A lone phenylalanine is the only aromatic residue in this binding site on Streptomyces ketosteroid isomerase, a surface made of a helix, a strand and nearby loops. The binder is a 92-residue minibinder. All structures and changes in binding described here are predicted by computation, and none has been measured.

Target sequence: MTADPTADPTAGAPGTATDGTPVADTTRAVVQQFLAARMAGDTGRLTELFADEVDWLLAENPAVPWIRPRTTGAECAAQAEELAAHTVPEEARASVDAFLVDGTDAVLTGHVSGTVRATGKTFEGPFALRLTVENGRITRHHLYENSVSIAEACTP

Starting binder: SEVLAKLIMLKQMMEIYVFFLKQEDSDDPELERLIELAEEIVEIVEEAIENIENNPDEGIEEGAELVKALTQDSSEKKIVREIEAYLNKHGQ

Folding the sequences together gives this model.
Amino acid sequence: MTADPTADPTAGAPGTATDGTPVADTTRAVVQQFLAARMAGDTGRLTELFADEVDWLLAENPAVPWIRPRTTGAECAAQAEELAAHTVPEEARASVDAFLVDGTDAVLTGHVSGTVRATGKTFEGPFALRLTVENGRITRHHLYENSVSIAEACTP
Amino acid sequence: SEVLAKLIMLKQMMEIYVFFLKQEDSDDPELERLIELAEEIVEIVEEAIENIENNPDEGIEEGAELVKALTQDSSEKKIVREIEAYLNKHGQ
């Protein structure tokens, strides 16, 4: 079966938005804006980038004061601020080494490290972050990280 | 110090911008220019961080000037805005 050669390949086709923009380009742009806002500590902007309800996944980690279940965009945005409040900003490090986009989904991988104010202990590890973008807003935020390292850093 | 924390955040933000710019699969000369400028900003910020380590009183004063230049109305802030605008094409 061959594609209709007269069809507008950008209008209504799978993988494009209604204005003809490839869905992956929108996904990429929103994720880039999200990471910039996250690094800047711009909680207002982060809240705008999240959908009202977010499929949030981060392994339970009772020793870690900024980790808890979250569902609203405002709650999700607040984690970045809470993490910053519990850590030493001069010792926080993050890097990204892969950025993969497929349609509405994106995966970032990289490495994070930090120092917990209350204990003076450090954590470090690789991470993977899966994001889904729908209607220009983030509807899924699944973070996979070194929970053991972080829990140990938060334990006196 | 607060200045050092801001410089570290700015360095990492600029490094992430370099990473995102390099993900663009394009022969656009403007892209090549922006990558070079972003890398230069990373180097300047890294040097400011090292200066704080080597000469804290003068390093903090010079670092504060750089933070101001990168976050307020200046030619350096204009470069950062150009990078952000480039990354923000289509649905951006």
């Amino acid at each position: 079966m061959t594609a209709d050669p007269t069809a507008d390949p950008t209008a209504g086709a799978p993988g494009t938005a209604t204005d003809g923009t490839p869905v992956a380009d929108t996904t990429r742009a929103v994720v880039q804006q999200f990471l910039a806002a996250r690094m800047a500590g711009d909680t207002g902007r982060l809240t705008e980038l999240f959908a009202d309800e977010v499929d949030w996944l981060l392994a339970e980690n009772p020793a870690v004061p900024w980790i808890r279940p979250r569902t609203t965009g405002a709650e999700c945005a607040a984690q970045a601020e809470e993490l910053a409040a519990h850590t030493v900003p001069e010792e926080a490090r993050a890097s990204v080494d892969a950025f993969l986009v497929d349609g509405t989904d994106a995966v970032l991988t990289g490495h994070v490290s930090g120092t917990v104010r209350a204990t003076g202990k450090t954590f470090e590890g690789p991470f993977a972050l899966r994001l889904t973008v729908e209607n220009g807003r983030i509807t899924r935020h699944h973070l996979y990280e070194n929970s053991v390292s972080i829990a140990e850093a938060c334990t006196p | 110090s607060e200045v050092l924390a801001k410089l570290i955040m700015l360095k990492q933000m600029m490094e992430i911008y370099v990473f995102f710019l390099k993900q663009e699969d394009s022969d656009d000369p403007e892209l090549e220019r922006l990558i070079e400028l972003a890398e230069e900003i990373v180097e300047i910020v890294e040097e400011a961080i090292e200066n704080i380590e080597n000469n804290p009183d003068e390093g903090i004063e010079e670092g504060a000037e750089l933070v101001k230049a990168l976050t307020q109305d200046s030619s350096e802030k204009k470069i950062v805005r150009e990078i952000e605008a480039y990354l923000n094409k289509h649905g951006q």

The binder's first helix runs from target P89 and E90, past M39 and V96, to F99, while its fourth helix meets target Q32 and Q33. Each mutant makes substitutions in the incumbent, the best binder so far.

## Positions 11, 16 and 91

What do K11->L, I16->L and G91->A do together?

Predicted affinity rises, and all three are carried forward in a new incumbent. Binder L16 keeps target L35 and V96 but leaves M39, while position 11 has no lasting contact in either form. Binder A91 rests on target A29, which glycine only grazed. Binder H90 gains target D25, and binder L87 trades packing on target Q32 for a hydrogen bond from its own backbone. A better-seated tail may explain the gain, but no substitution is isolated.

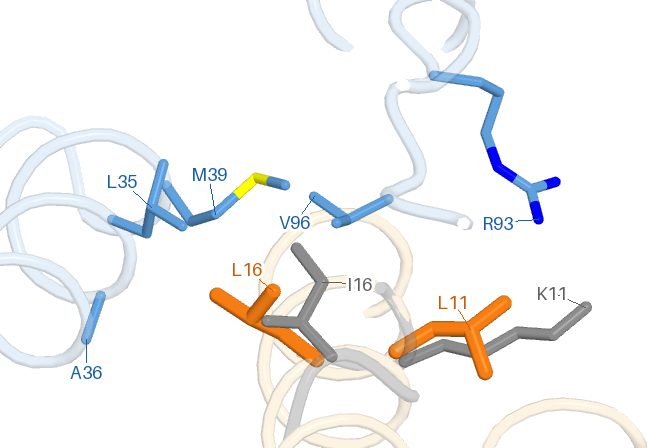
I16->L and K11->L near target L35, M39, R93 and V96, with old side chains gray, new ones orange and target residues blue. These views use one predicted model apiece and draw its polar contacts as dashes; some don't hold up in repeat predictions, and the text doesn't count them.

## Positions 1, 16 and 20

How does a mutant with S1->K, L16->F and F20->T fare?

Its predicted affinity falls sharply. Binder K1 replaces a backbone hydrogen bond to target E90 with a salt bridge, and F16 adds target Q32 and M39. However, T20 merely brushes target Q32, where phenylalanine covered Q32, L35 and F99. Losing that ring plausibly outweighs the additions.

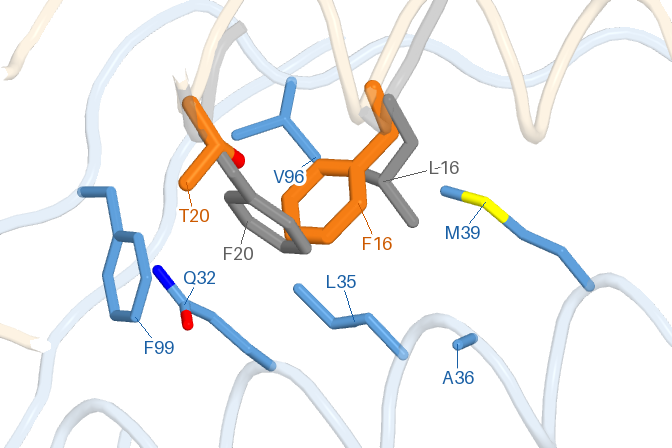
L16->F and F20->T beside target Q32, L35, M39 and F99.

## Positions 16, 87 and 88

What follows from L16->I, L87->R and N88->D?

A large fall in predicted affinity follows. Binder I16 exchanges target L35 for M39, and positions 87 and 88 lose their hold on target Q32 and Q33. Two charged residues may suit these neutral glutamines poorly, though the cost cannot be divided among the substitutions.

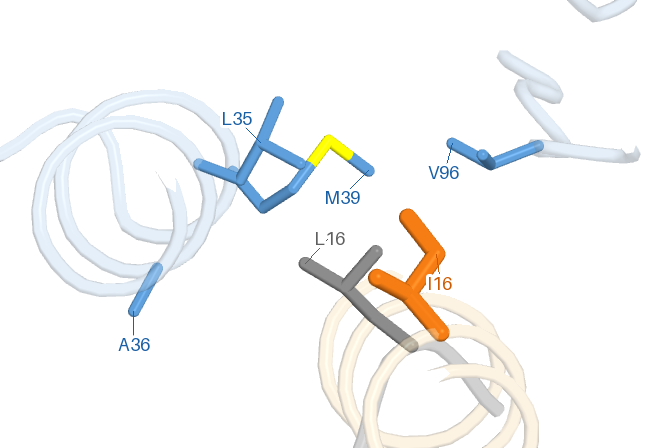
L16->I beside target L35, M39 and V96.

## Arginine at 87

What about L87->R alone?

Predicted affinity falls, though less steeply. The binder's backbone hydrogen bond to target Q32 disappears, as does the contact of binder H90 with target D25. A new hydrogen bond from binder Q23 to the backbone of target F99 apparently fails to compensate.

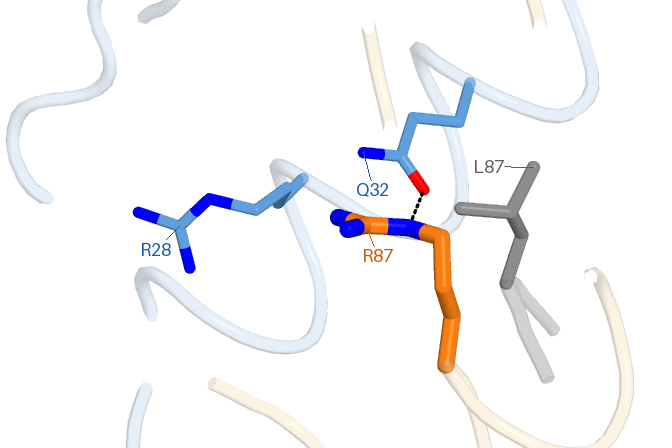
L87->R with target R28 and Q32.

## Positions 19, 20 and 91

How do the larger side chains of F19->W, F20->Y and A91->V compare?

They bring predicted affinity far below the incumbent's. Binder W19 and V91 keep their predecessors' partners. Y20 hydrogen-bonds to the backbone of target Q32 but loses L35, and binder L87 loses its bond to Q32. The added hydroxyl may draw the ring off its nonpolar seat, although the other substitutions could contribute.

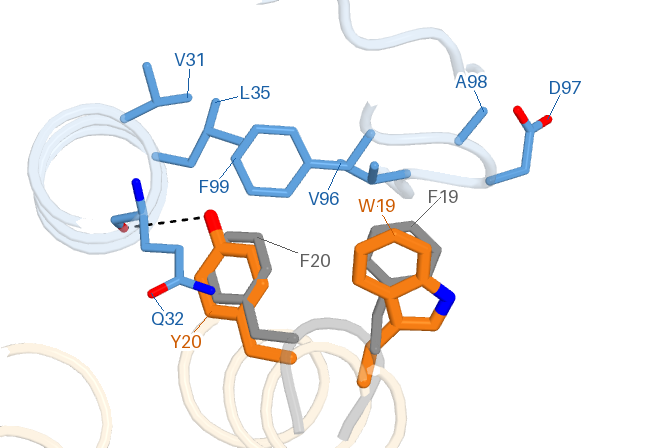
F19->W and F20->Y near target Q32, L35 and V96 through F99.

## Valine at 20

What does F20->V do by itself?

It causes a steep fall in predicted affinity. Valine retains target Q32 but loses L35 and F99, and binder L87 and H90 let go of target Q32 and D25. Being hydrophobic seems insufficient here without the ring's reach.

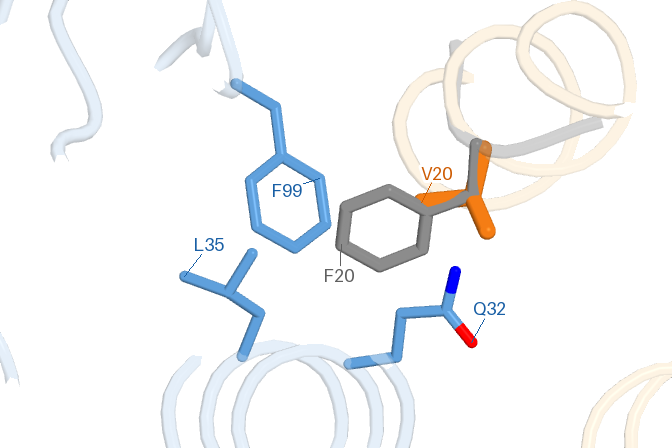
F20->V facing target Q32, L35 and F99.

## Aspartate at 15

Does E15->D matter?

Predicted affinity is essentially unchanged, so the incumbent stays. Neither acid touches the target consistently, which probably explains why shortening the side chain has little effect.

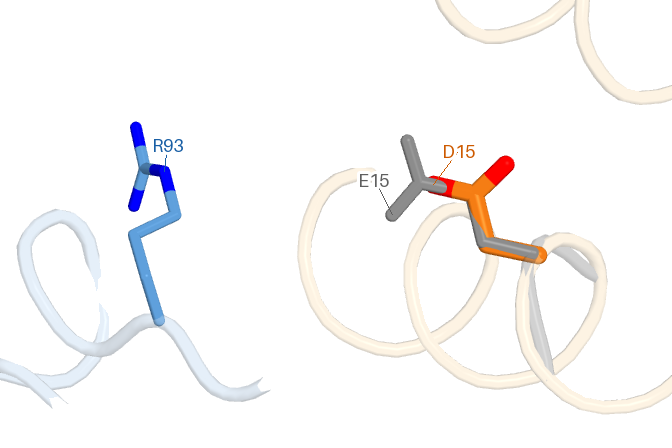
E15->D near target R93.

## Histidine at 87

Where does L87->H lead?

Predicted affinity falls a long way. Histidine both lies against target Q32 and hydrogen-bonds to it, but the original backbone bond goes, along with binder H90's contact with target D25. The tail may shift, though these contacts do not explain the size of the loss.

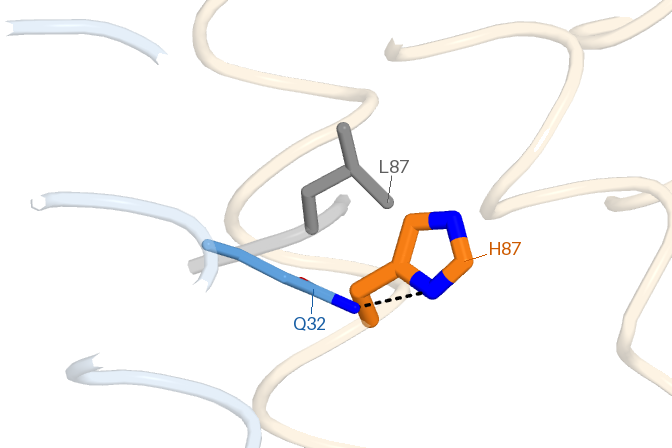
L87->H next to target Q32.

## Asparagine at 20

How does the interface respond to F20->N?

There is a large fall in predicted affinity. Asparagine keeps only Q32 of phenylalanine's three target partners. Binder L16 picks up target M39, while binder L87 loses its hydrogen bond. A small polar amide is presumably poor cover for target L35 and F99.

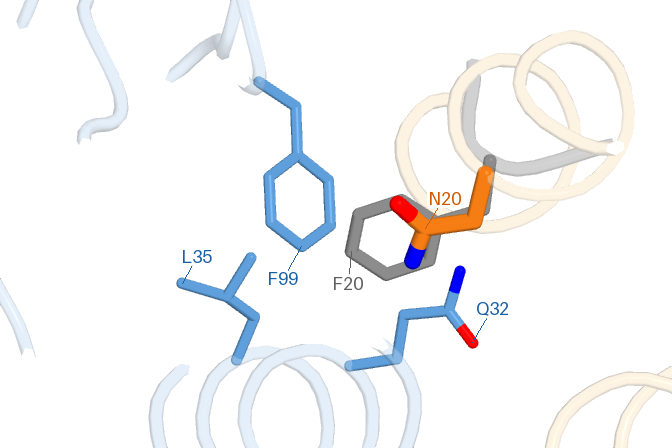
F20->N with target Q32, L35 and F99.

## Phenylalanine at 87

What is the effect of L87->F?

Predicted affinity falls. The ring leans on target Q32 without the backbone hydrogen bond, and binder H90 again leaves target D25. Leucine's shape may position this end of the binder in a way that hydrophobicity alone does not.

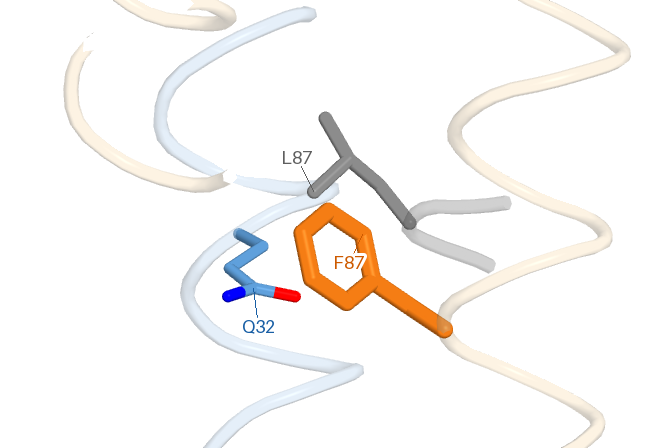
L87->F beside target Q32.

## Tryptophan at 5

What happens with A5->W?

The mutant falls far behind in predicted affinity. Tryptophan meets the same target residues as alanine, P89 and E90, while distant binder L87 loses its bond to target Q32. The bulk may tilt the binder, but the local contacts offer no clear explanation.

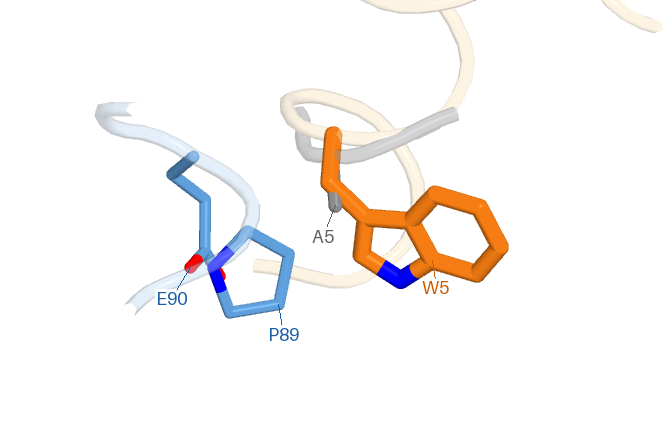
A5->W against target P89 and E90.

## Positions 13, 19 and 20

What comes of combining M13->D, F19->V and F20->N?

Predicted affinity falls heavily, and the mutant cannot be placed reliably on the target. In the incumbent, M13 covers target M39 and A40, F19 covers target V96 through F99, and F20 bridges the target's helix and strand. The new contacts are unknown, but removing so much nonpolar surface likely undermines the interface.

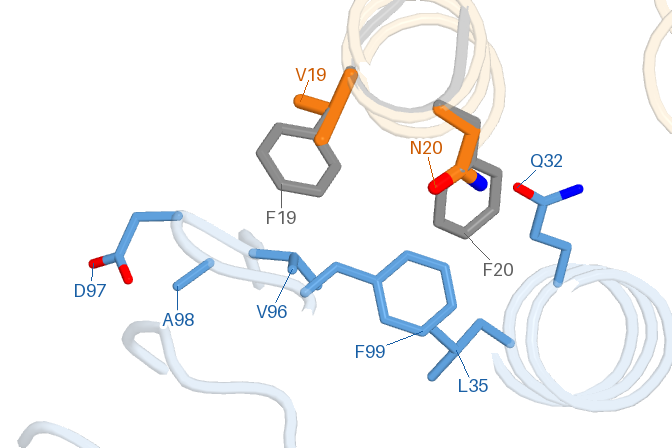
F19->V and F20->N, overlaid on the incumbent's pose, near target L35, V96 and F99.

## Positions 1, 8 and 87

How do S1->K, I8->Y and L87->S work out?

Together they produce a sharp fall in predicted affinity. Binder Y8 gains a hydrogen bond to target R93 but leaves E90. Binder K1 and S87 lose their backbone bonds and only skim target E90 and Q32, respectively. Loosening both ends of the interface is a plausible cause.

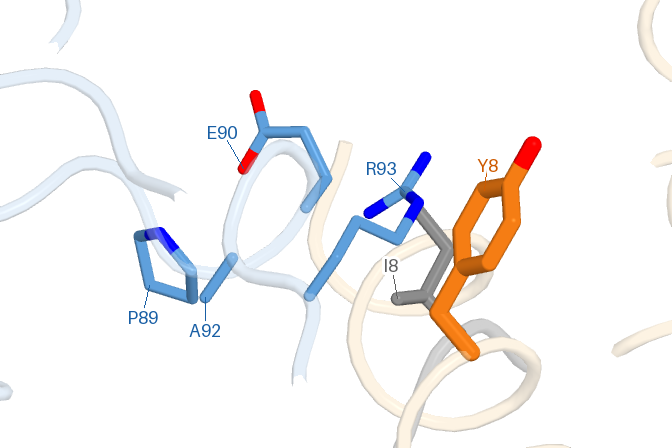
I8->Y near target P89, E90, A92 and R93.

## Isoleucine at 13

What does M13->I change?

Predicted affinity rises, and this mutant becomes the incumbent. Isoleucine sits on target M39 and A40 just as methionine does, so new partners do not explain the gain. Its branched, less flexible side chain may fit this nonpolar patch more snugly.

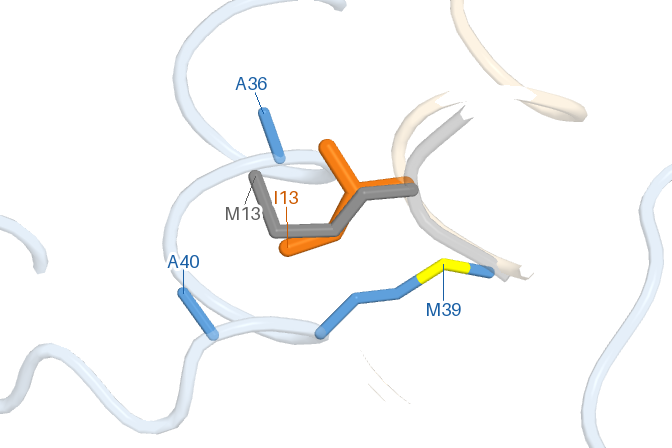
M13->I beside target A36, M39 and A40.

## Positions 5, 8 and 91

Which way do A5->G, I8->P and A91->I move the design?

Its predicted affinity falls. Binder I91 adds target V30 to A29, but G5 and P8 keep only glancing contact around target E90 and R93, and binder S1 loses its bond to E90. Glycine and proline both tend to destabilize helices, so the first helix may fray.

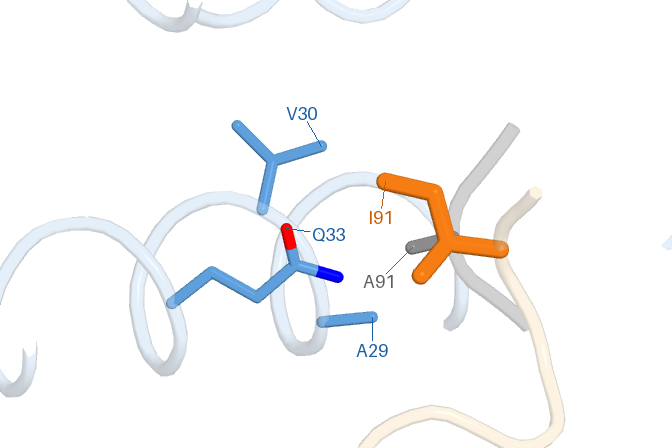
A91->I near target A29, V30 and Q33.

## Phenylalanine at 90

Does H90->F make a difference?

Predicted affinity holds roughly level, and the incumbent keeps histidine. Both rings lie against target T21 and D25. The binder's backbone hydrogen bond to target T26 is lost, suggesting that it contributes little or that packing offsets it.

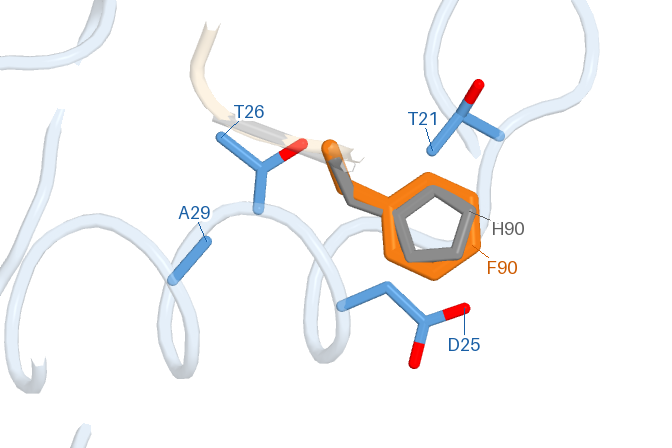
H90->F among target T21, D25, T26 and A29.

## What the predictions favor

The best design carries K11->L, M13->I, I16->L and G91->A. Its predicted affinity is far above the starting binder's, and its interface is modelled with confidence.

Final binder: SEVLAKLIMLLQIMELYVFFLKQEDSDDPELERLIELAEEIVEIVEEAIENIENNPDEGIEEGAELVKALTQDSSEKKIVREIEAYLNKHAQ

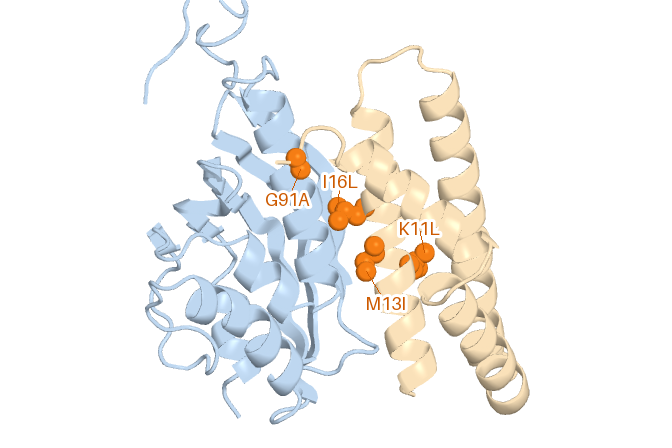
The final complex, with the target pale blue, the binder pale orange and side chains that differ from the start as orange spheres.

The predictions favor a helix with a nonpolar face spanning the target's helix and strand. The clearest preference is for phenylalanine at binder position 20, against target Q32, L35 and F99. Isoleucine outperforms methionine at 13, over target M39 and A40. Binder L16 and F19 complete this face, though neither is tested alone, and the unvaried Q12 hydrogen-bonds to the backbone of target A92 and A94.

At the edges, the predictions favor a small alanine at binder position 5 and leucine at 87, whose backbone bonds to target Q32. Binder positions 15 and 90 tolerate the replacements tried. Best avoided are small or polar residues at 20, tryptophan at 5, arginine or aromatic rings at 87, and probably helix breakers at 5 and 8.